# Side-chain substitutions in a minibinder against a Paracoccus head-tail adaptor protein

The target is the head-tail adaptor protein from Paracoccus.

Target sequence: MFTSNNLMRSATFFQPIKGRDADGKRIIEEVERFTVPAGLKPLRGGESVMQARLTARSPAIVTVMADSRTRTVTSEWVLLISGRRYEAKEDPRESEDFSLLELLVEAVG

Starting binder: SIKRLFFEAWMLLWLLLQIAEKSPEEITEKDKERADRNREEFLKTYKEFEKEIEKLKKSGDKKRLEAAEKISEFFRESFIEINEALIELISQ

Predicted structure:
């Protein structure tokens, strides 16, 4: 859900790309794609707070403008926001009112 | 449209904040020119956004009006803070 507060974060998006290292070992490279303004809203509820304490996971909703770049994001993309790493947990959902994209993300550690 | 104006104002404030967060040693003359240009464009865009809110008041869509008014307040308050920081930074 869109809110007006915390819209001024910078979110850098990285696409996971499958490849191989010099030894032929399968790896996933996180390729930087773009940086855009973003809203960040941590999810805070009784169960969500308790689960985060048990797993060291911090779920949040990231809100960005819907455009040709942000519409390419899918689950498993990585975001860097204010020095913290987040993983997209599902494909983005576009809001009807302002054409915003909302992403469920989780920070690990 | 009000959506386009919202996105433009949001982007302009964000760009101003990127400059405002620099140290005095990092500020270039190009940054100063960008700040001046983006401030003027934000004020123009914000004025147009306010006009769209006035139209929205006449439409009777209370839910959308409430959201737009909260966004407008956020833009105004954010601009005041960012602009004060820019002035202080540049005057050094």
């Amino acid at each position: 859900m869109f809110t007006s507060n915390n819209l001024m974060r910078s979110a850098t998006f990285f696409q996971p790309i499958k490849g191989r290292d010099a030894d032929g070992k399968r790896i996933i490279e996180e390729v930087e794609r773009f940086t855009v303004p973003a809203g960040l809203k941590p999810l805070r509820g009784g169960e969500s707070v308790m689960q985060a304490r048990l797993t060291a996971r911090s779920p949040a909703i990231v809100t960005v403008m819907a455009d040709s770049r942000t519409r390419t994001v899918t689950s498993e993309w990585v975001l860097l926001i204010s020095g913290r790493r987040y993983e997209a947990k599902e494909d983005p959902r576009e809001s009807e009112d302002f054409s915003l994209l909302e992403l469920l993300v989780e920070a690990v550690g | 449209s009000i959506k386009r104006l919202f996105f433009e104002a949001w982007m302009l404030l964000w760009l101003l904040l990127q400059i405002a967060e620099k140290s005095p040693e990092e500020i270039t003359e190009k940054d100063k020119e960008r700040a001046d240009r983006n401030r003027e464009e934000f004020l123009k865009t914000y004025k147009e956004f306010e006009k769209e809110i006035e139209k929205l008041k006449k439409s009777g869509d209370k839910k959308r009006l409430e959201a737009a008014e909260k966004i407008s307040e956020f833009f105004r308050e954010s601009f005041i803070e960012i602009n004060e920081a820019l002035i202080e930074l540049i005057s050094q």

All structures and binding effects here are computed predictions, not measurements.

## Candidate 1

The binder takes Lys3 to Ala, Phe6 to Leu and Met11 to Ala in helix 1, plus Phe74 to Asp in helix 3. On the target, Lys3 touches Phe98, Phe6 touches Phe98 and Leu100, Met11 touches Pro37 and Met65, and Phe74 touches Ser4, Leu7 and Met8.

Our model suggests that this greatly hinders recognition relative to the incumbent, the best design so far. No reliable pose emerges. Shrinking several contacts while putting a charge beside greasy residues probably costs too much.

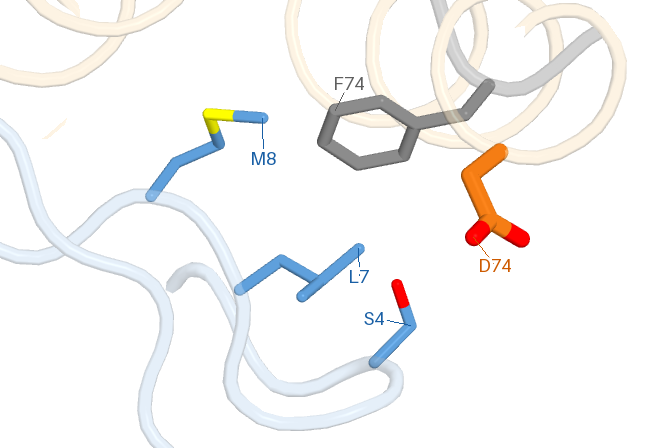
Phe74 to Asp beside target Ser4, Leu7 and Met8, with the old side chain gray, the new one orange and target residues blue. These views use one predicted model apiece and draw its polar contacts as dashes; the discussion ignores those that don't recur across predictions.

## Candidate 2

Binder Phe7 goes to Asn and Leu13 to His, both in helix 1. Phe7 lies against target Met65 and Leu100, and Leu13 against target Met8.

Predicted affinity comes out far behind the incumbent's, with no convincing complex. Both replacements are more polar, which likely suits these hydrophobic partners poorly.

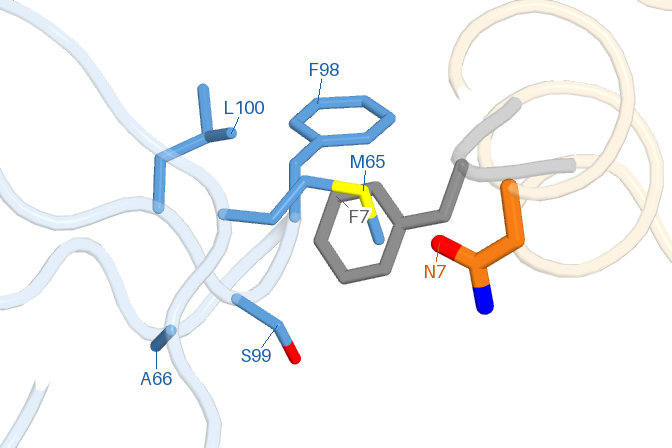
Phe7 to Asn near target Met65, Phe98 and Leu100.

## Candidate 3

This pairs Phe7 to Met with Trp10 to Val. Besides Phe7's contacts, that involves helix 1's broadest one: Trp10 covers target Leu7, Pro37, Ala38, Val64, Met65 and Leu100, and hydrogen-bonds to the Leu7 backbone.

We'd expect much weaker binding than the incumbent's, and the docking is uncertain. Valine can neither fill an indole's space nor donate its hydrogen bond, though Met7 may contribute too.

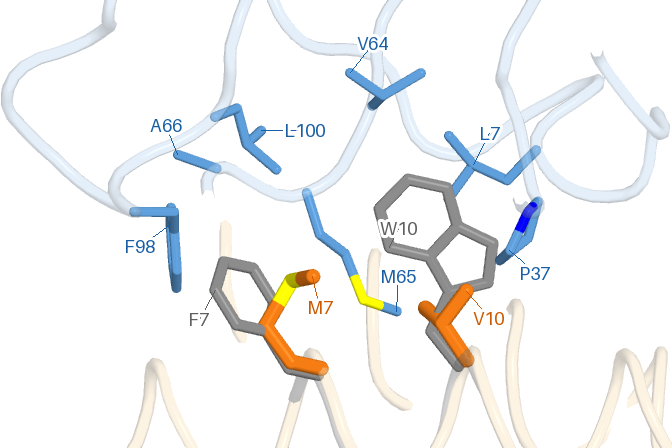
Trp10 to Val and Phe7 to Met, overlaid on the earlier pose, near target Leu7, Pro37 and Met65.

## Candidate 4

The substitutions are Phe6 to Met, Trp14 to Glu, Arg64 to Lys and Lys70 to Glu. Phe6 meets target Phe98 and Leu100. Trp14, in helix 1, spans target Met8, Ser10, Thr35, Val36 and Pro37 and hydrogen-bonds to Ser10. The other two, in helix 3, make no steady contact.

The model suggests severely hindered recognition and cannot place the binder confidently. My main suspect is the carboxylate replacing a broad ring on a largely nonpolar patch.

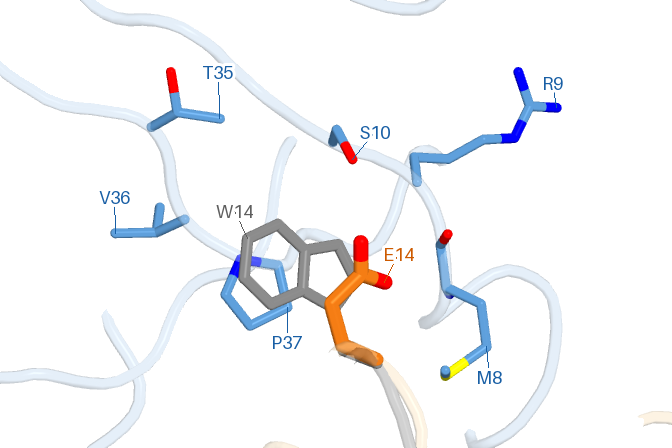
Trp14 to Glu, overlaid on the earlier pose, near target Met8, Ser10 and Pro37.

## Candidate 5

Binder Lys3 goes to Phe and Phe6 to Glu. Both original residues rest on target Phe98, and Phe6 also reaches Leu100.

Computed affinity falls far behind the incumbent's, without a dependable pose. Burying glutamate there is probably costly, and a ring one turn away evidently doesn't compensate.

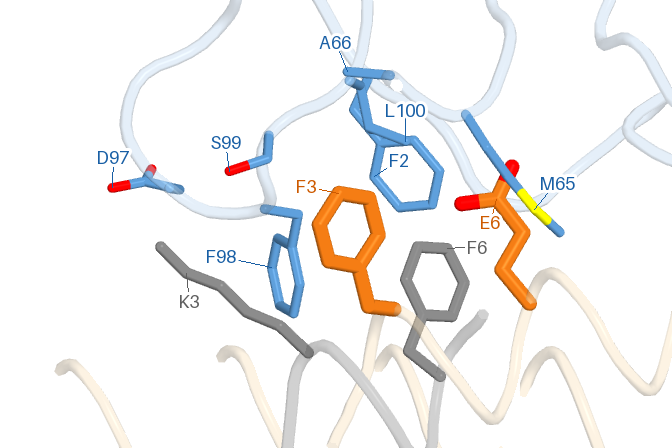
Lys3 to Phe and Phe6 to Glu, overlaid on the earlier pose, near target Phe98 and Leu100.

## Candidate 6

Here we have Leu13 to Phe and Arg64 to His. Leu13 touches target Met8, while Arg64 has no regular partner.

We'd expect binding to be much weaker, and no trustworthy pose forms. The ring may be too bulky beside Met8, though the histidine's effect can't be separated.

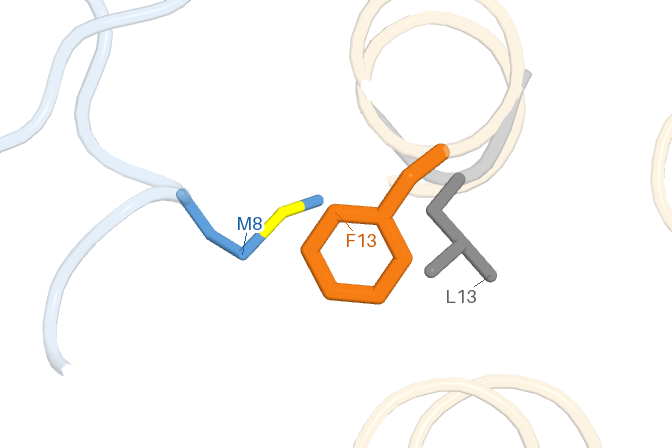
Leu13 to Phe, overlaid on the earlier pose, beside target Met8.

## Candidate 7

This combines Lys3 to Leu, Gln18 to Glu, Ile71 to Val and Phe74 to Gly. Lys3 and helix 3's Ile71 contact target Phe98, helix 1's Gln18 grazes target Ser10, and Phe74 covers target Ser4, Leu7 and Met8.

Our model suggests that these hinder recognition, leaving the pose unresolved. Glycine removes the ring's packing and tends to destabilize helices, making it a plausible contributor.

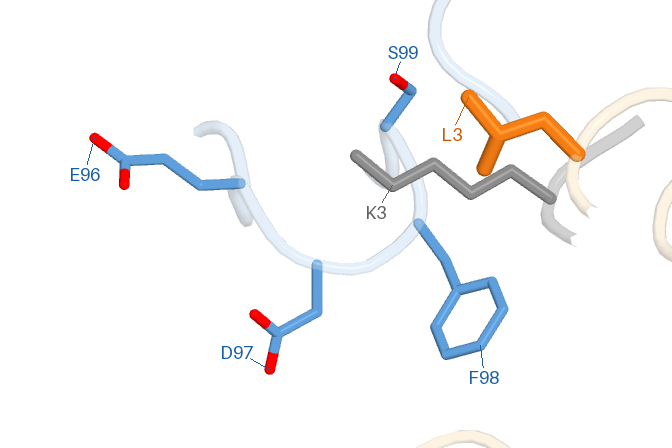
Lys3 to Leu near target Asp97, Phe98 and Ser99.

## Candidate 8

The binder takes Phe7 to Tyr, Arg34 to Lys and Ser59 to Lys (both helix 2), and Arg64 to Lys. Of these, only Phe7 consistently touches the target, at Met65 and Leu100.

Predicted affinity comes out ahead, so all four carry forward in a new incumbent. Tyr7 still packs against target Met65 and adds hydrogen bonds to the backbone of Ala66, Phe98 and Ser99. The lysines make no steady contact. Keeping the ring while adding a hydroxyl is the likeliest explanation, although it isn't tested alone.

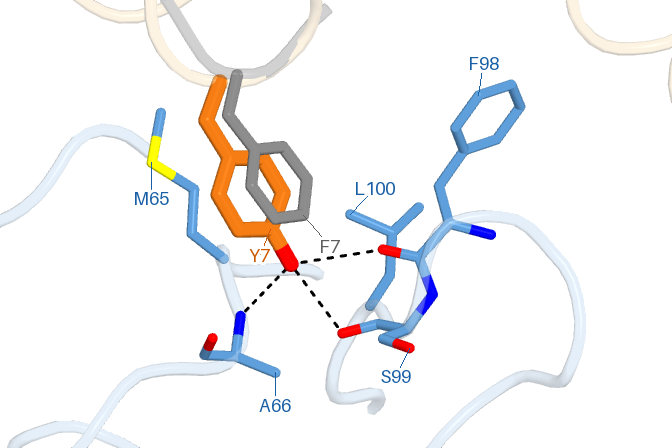
Phe7 to Tyr among target Met65, Ala66, Phe98 and Ser99.

## Candidate 9

Binder Met11 goes to Tyr and Trp14 to Ile. Met11 touches target Pro37 and Met65. Trp14 covers the target's Met8 and Thr35 to Pro37, hydrogen-bonding to Ser10 and the Arg9 backbone.

We'd expect far weaker binding than the incumbent's, with no reliable docking. Isoleucine lacks the indole's reach and donor, so hydrophobicity alone may be insufficient. Tyr11 could also crowd the interface.

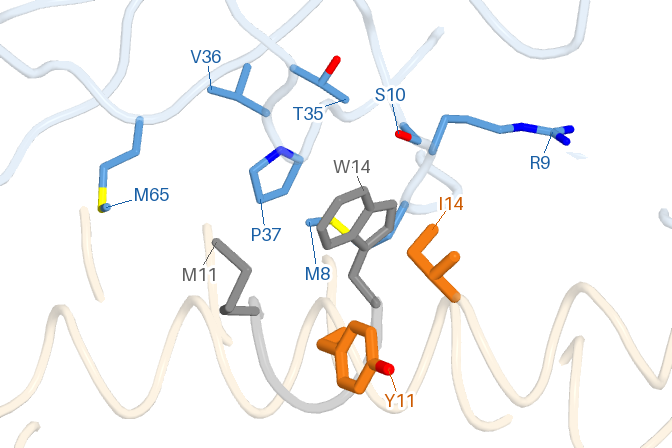
Trp14 to Ile and Met11 to Tyr near target Ser10, Pro37 and Met65.

## Candidate 10

The substitutions are Lys3 to Ile and Gln18 to Ser. Lys3 now leans on target Ser99, close to the like-charged target Arg71, while Gln18 only brushes target Ser10.

The model suggests greatly hindered recognition and finds no convincing pose. These contacts don't explain it, since removing a repulsion might have helped.

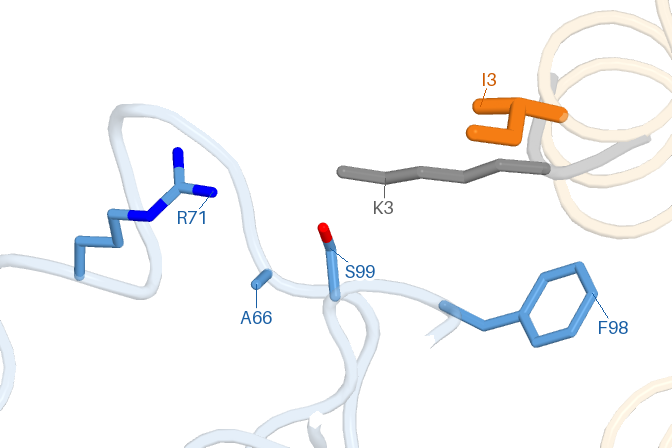
Lys3 to Ile near target Arg71, Phe98 and Ser99.

## Candidate 11

Binder Tyr7 goes to Leu and Leu13 to Met. Tyr7 has its target Met65 contact and backbone hydrogen bonds, and Leu13 sits on target Met8.

Modelled affinity comes out behind the incumbent's. Leu7 and Met13 keep those methionine contacts, but position 7's hydrogen bonds vanish. Binder Lys3 also leaves target Ser99, while binder Gln18 gains a hydrogen bond to target Ser10. Losing tyrosine's ring and hydroxyl plausibly outweighs that gain.

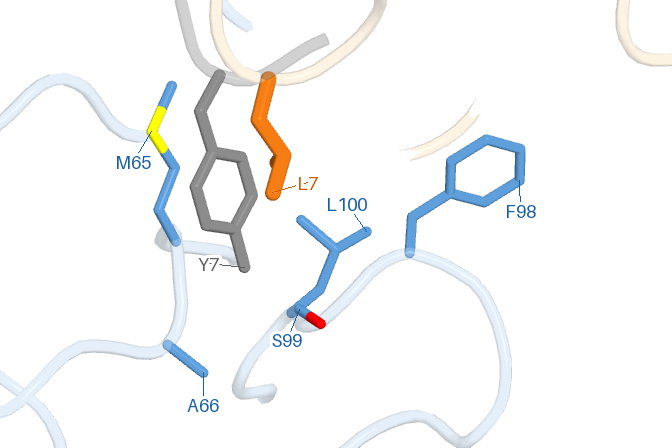
Tyr7 to Leu near target Met65, Ala66, Phe98 and Ser99.

## Candidate 12

Tyr7 to Leu returns with Trp10 to Arg, Leu17 to Tyr and Phe74 to Leu. Tyr7 and Trp10 share target Met65, with Trp10 extending to Leu7 and Pro37. Helix 1's Leu17 touches target Phe2 and Met8, and Phe74 touches target Asn5, Leu7 and Met8.

We'd expect much weaker binding, and the pose is undetermined. Binder Leu7 still docked in candidate 11, which points to the others, especially a charge in Trp10's hydrophobic site.

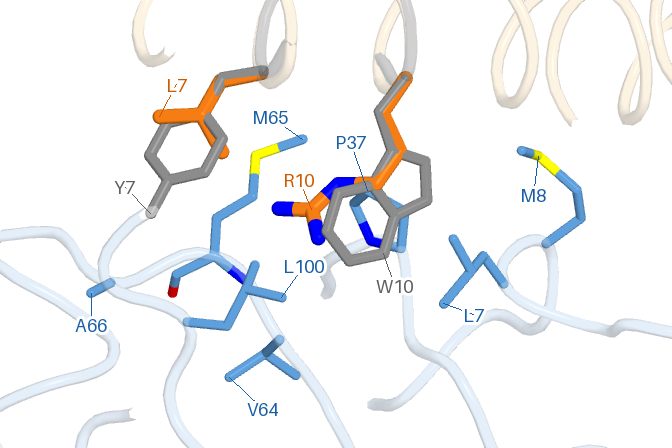
Trp10 to Arg and Tyr7 to Leu, overlaid on the earlier pose, near target Leu7, Pro37 and Met65.

## Candidate 13

This pairs Trp10 to Ile with Glu81 to Ile. Trp10 fills the site around target Leu7, Pro37 and Met65, whereas Glu81, in helix 3, skims target Met1 and Phe2.

Our model suggests that recognition suffers badly, with no credible complex. Since Glu81 is peripheral here, the likelier cause is a branched side chain underfilling the indole's site.

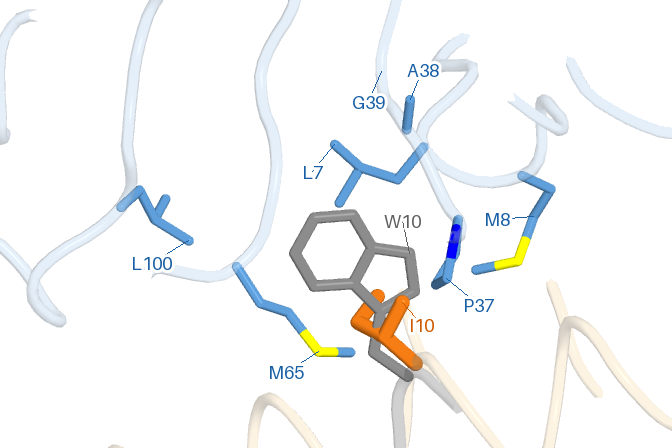
Trp10 to Ile, overlaid on the earlier pose, near target Leu7, Pro37 and Met65.

## Candidate 14

Binder Leu13 goes to Ile and Ile90 to Phe. Leu13 touches target Met8, and Ile90, near the end of helix 3, has no steady partner.

Predicted affinity comes out ahead, and both substitutions join the incumbent. Ile13 stays on Met8, Phe90 makes no steady contact, and the pose shifts. Binder Phe6 gains target Met65, Leu17 gains target Arg9, and Lys64 gains target Asp97. Meanwhile, Lys3 leaves target Ser99, and Tyr7 loses its hydrogen bonds to target Ala66 and Phe98. The reseating may explain the gain, but neither substitution can be credited alone.

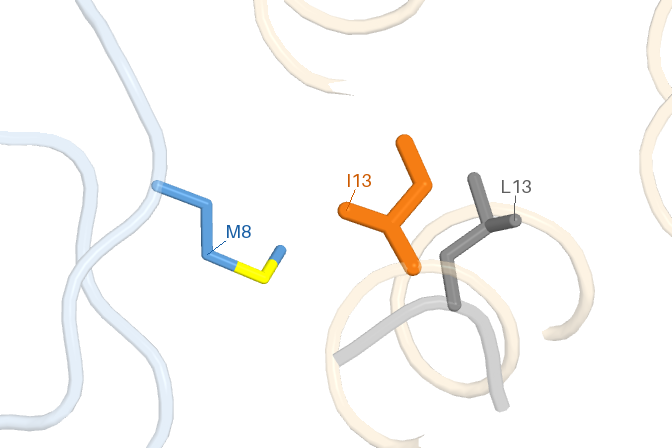
Leu13 to Ile beside target Met8.

## Candidate 15

The binder takes Glu33 to Ile in helix 2, plus Ala67 to Phe, Phe74 to Tyr and Ser78 to Ala in helix 3. Glu33 has no lasting contact. On the target, Ala67 touches Phe98, Phe74 covers Asn6, Leu7, Met8 and Gly39, and Ser78 hydrogen-bonds to the Met8 backbone.

We'd expect weaker binding than the incumbent's. In a shifted pose, Phe67 adds target Met1 and Phe2. Tyr74 hydrogen-bonds to the target Leu7 backbone but packs only against Leu7 and Met8, while Ala78 and Ile33 have no steady partners. Tyr7 regains its backbone bonds, yet the contacts gained in candidate 14 disappear. Extra hydrogen bonds apparently don't repay the lost packing and Ser78 bond.

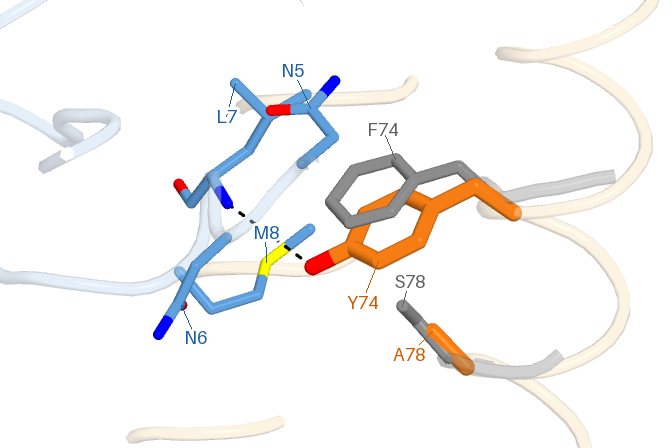
Phe74 to Tyr and Ser78 to Ala, with the old binder overlaid on the new pose, near target Asn6, Leu7 and Met8.

## Candidate 16

Binder Ile13 goes to Trp and Trp14 to Met. Both originals touch target Met8, and Trp14 also covers Val36 and Pro37 and hydrogen-bonds to Ser10.

The model suggests strongly hindered recognition and gives no dependable pose. Moving the indole one position probably crowds Met8 while vacating its original site.

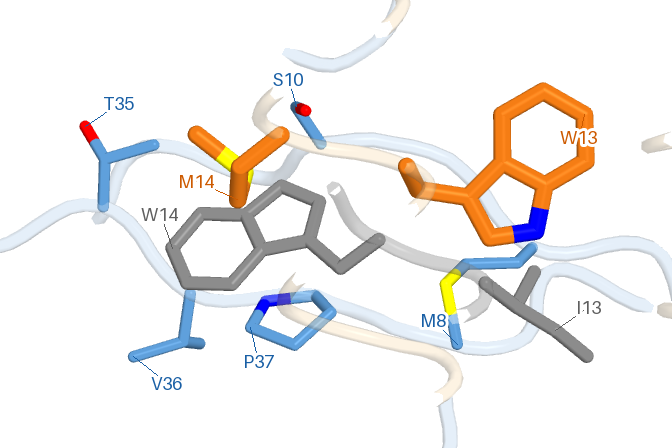
Trp14 to Met and Ile13 to Trp, overlaid on the earlier pose, near target Met8, Ser10 and Pro37.

## Candidate 17

The substitutions are Tyr7 to Phe and Trp10 to Phe. Tyr7 rests on target Met65, and Trp10 on target Met8, Pro37, Ala38, Val64 and Met65.

Computed affinity lands far behind the incumbent's, and the docking is unreliable. Phe7 docked in the starting design, so I suspect position 10, where even a smaller aromatic ring seems inadequate.

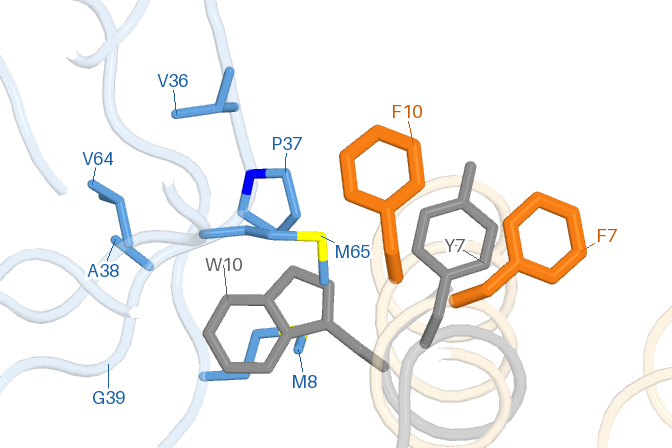
Trp10 to Phe and Tyr7 to Phe, overlaid on the earlier pose, near target Met8, Pro37 and Met65.

## Candidate 18

Binder Lys30 goes to Glu and Glu77 to Asp. Lys30, in helix 2, has no steady target contact, and Glu77, in helix 3, grazes target Leu7.

We'd expect stronger binding than the incumbent's, so both carry forward. Glu30 still has no partner and Asp77 still only grazes Leu7, leaving the gain unexplained by contacts.

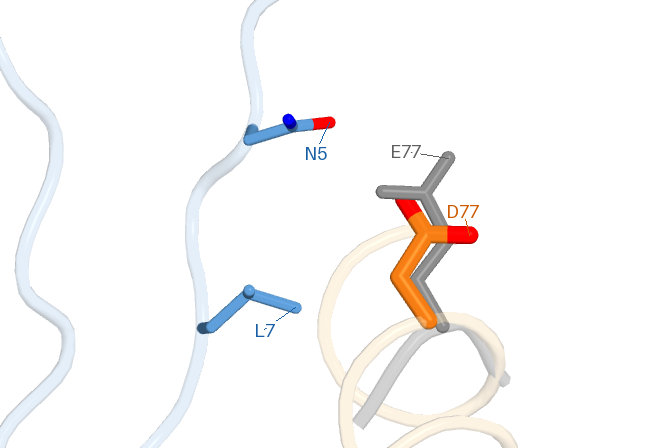
Glu77 to Asp near target Asn5 and Leu7.

## Candidate 19

This combines Glu21 to Asn in helix 1 with Lys64 to Leu, Glu73 to Arg and Phe74 to Thr in helix 3. On the target, Glu21 hydrogen-bonds to Ser10, Lys64 touches Asp97, Glu73 brushes Ser4, and Phe74 covers Asn6, Leu7, Met8 and Gly39.

Our model suggests that these greatly hinder recognition. Asn21, Arg73 and Thr74 make no steady contact, and Leu64 touches target Phe98 instead. As the pose shifts, binder Tyr7 and Trp10 gain backbone hydrogen bonds, but Phe6, Leu17 and Ala67 lose target Met65, Arg9 and Phe98, respectively. Losing the Phe74 ring and the Glu21 bond probably matters.

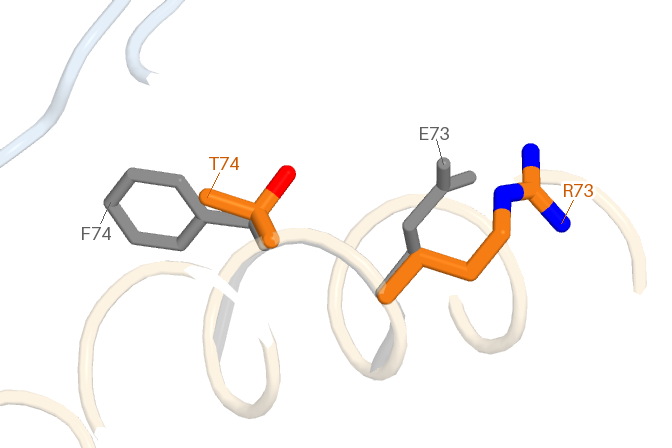
Phe74 to Thr and Glu73 to Arg, with the old binder overlaid on the new pose and no target residue close enough to draw.

## What this target wants from a binder

The best design is candidate 18, predicted to bind far better than the start. It carries Phe7 to Tyr, Leu13 to Ile, Lys30 to Glu, Arg34 to Lys, Ser59 to Lys, Arg64 to Lys, Glu77 to Asp and Ile90 to Phe.

Final binder: SIKRLFYEAWMLIWLLLQIAEKSPEEITEEDKEKADRNREEFLKTYKEFEKEIEKLKKKGDKKKLEAAEKISEFFRDSFIEINEALIELFSQ

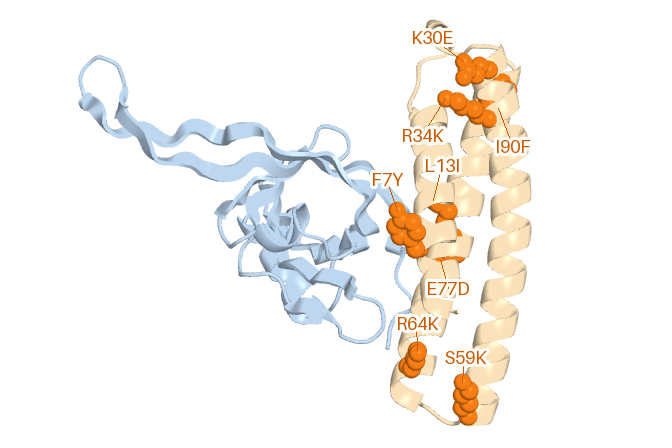
The final complex, with the target pale blue, the binder pale orange and side chains that differ from the start as orange spheres.

The predictions favor an aromatic face on helix 1, laid across the target's hydrophobic strands. Keep Trp10 over target Met8, Pro37, Val64 and Met65, and Trp14 over target Met8 and Thr35 to Pro37, hydrogen-bonded to Ser10. Binder Phe6 covers target Met65, Phe98 and Leu100. Tyrosine is favored at position 7, although its hydrogen bonds depend on the pose and only its Met65 packing remains in the final complex.

Around target Met8, the predictions favor medium aliphatic side chains at binder positions 13 and 17, and Phe at 74. Target Phe98 is surrounded by binder Ile2, Lys3, Ala67, Ala68 and Ile71, with Lys64 beside target Asp97. Polar contacts complete the site: binder Glu21 bonds to target Ser10, Ser78 bonds to the target Met8 backbone, and Glu81 forms a salt bridge with target Arg9.

The predictions argue against shrinking or charging the aromatic anchors, putting rings at position 13, or trading packing for hydrogen bonds. Every candidate replacing Lys3 also fares worse, for unclear reasons. Since substitutions always come in groups, these position-by-position preferences remain inferences.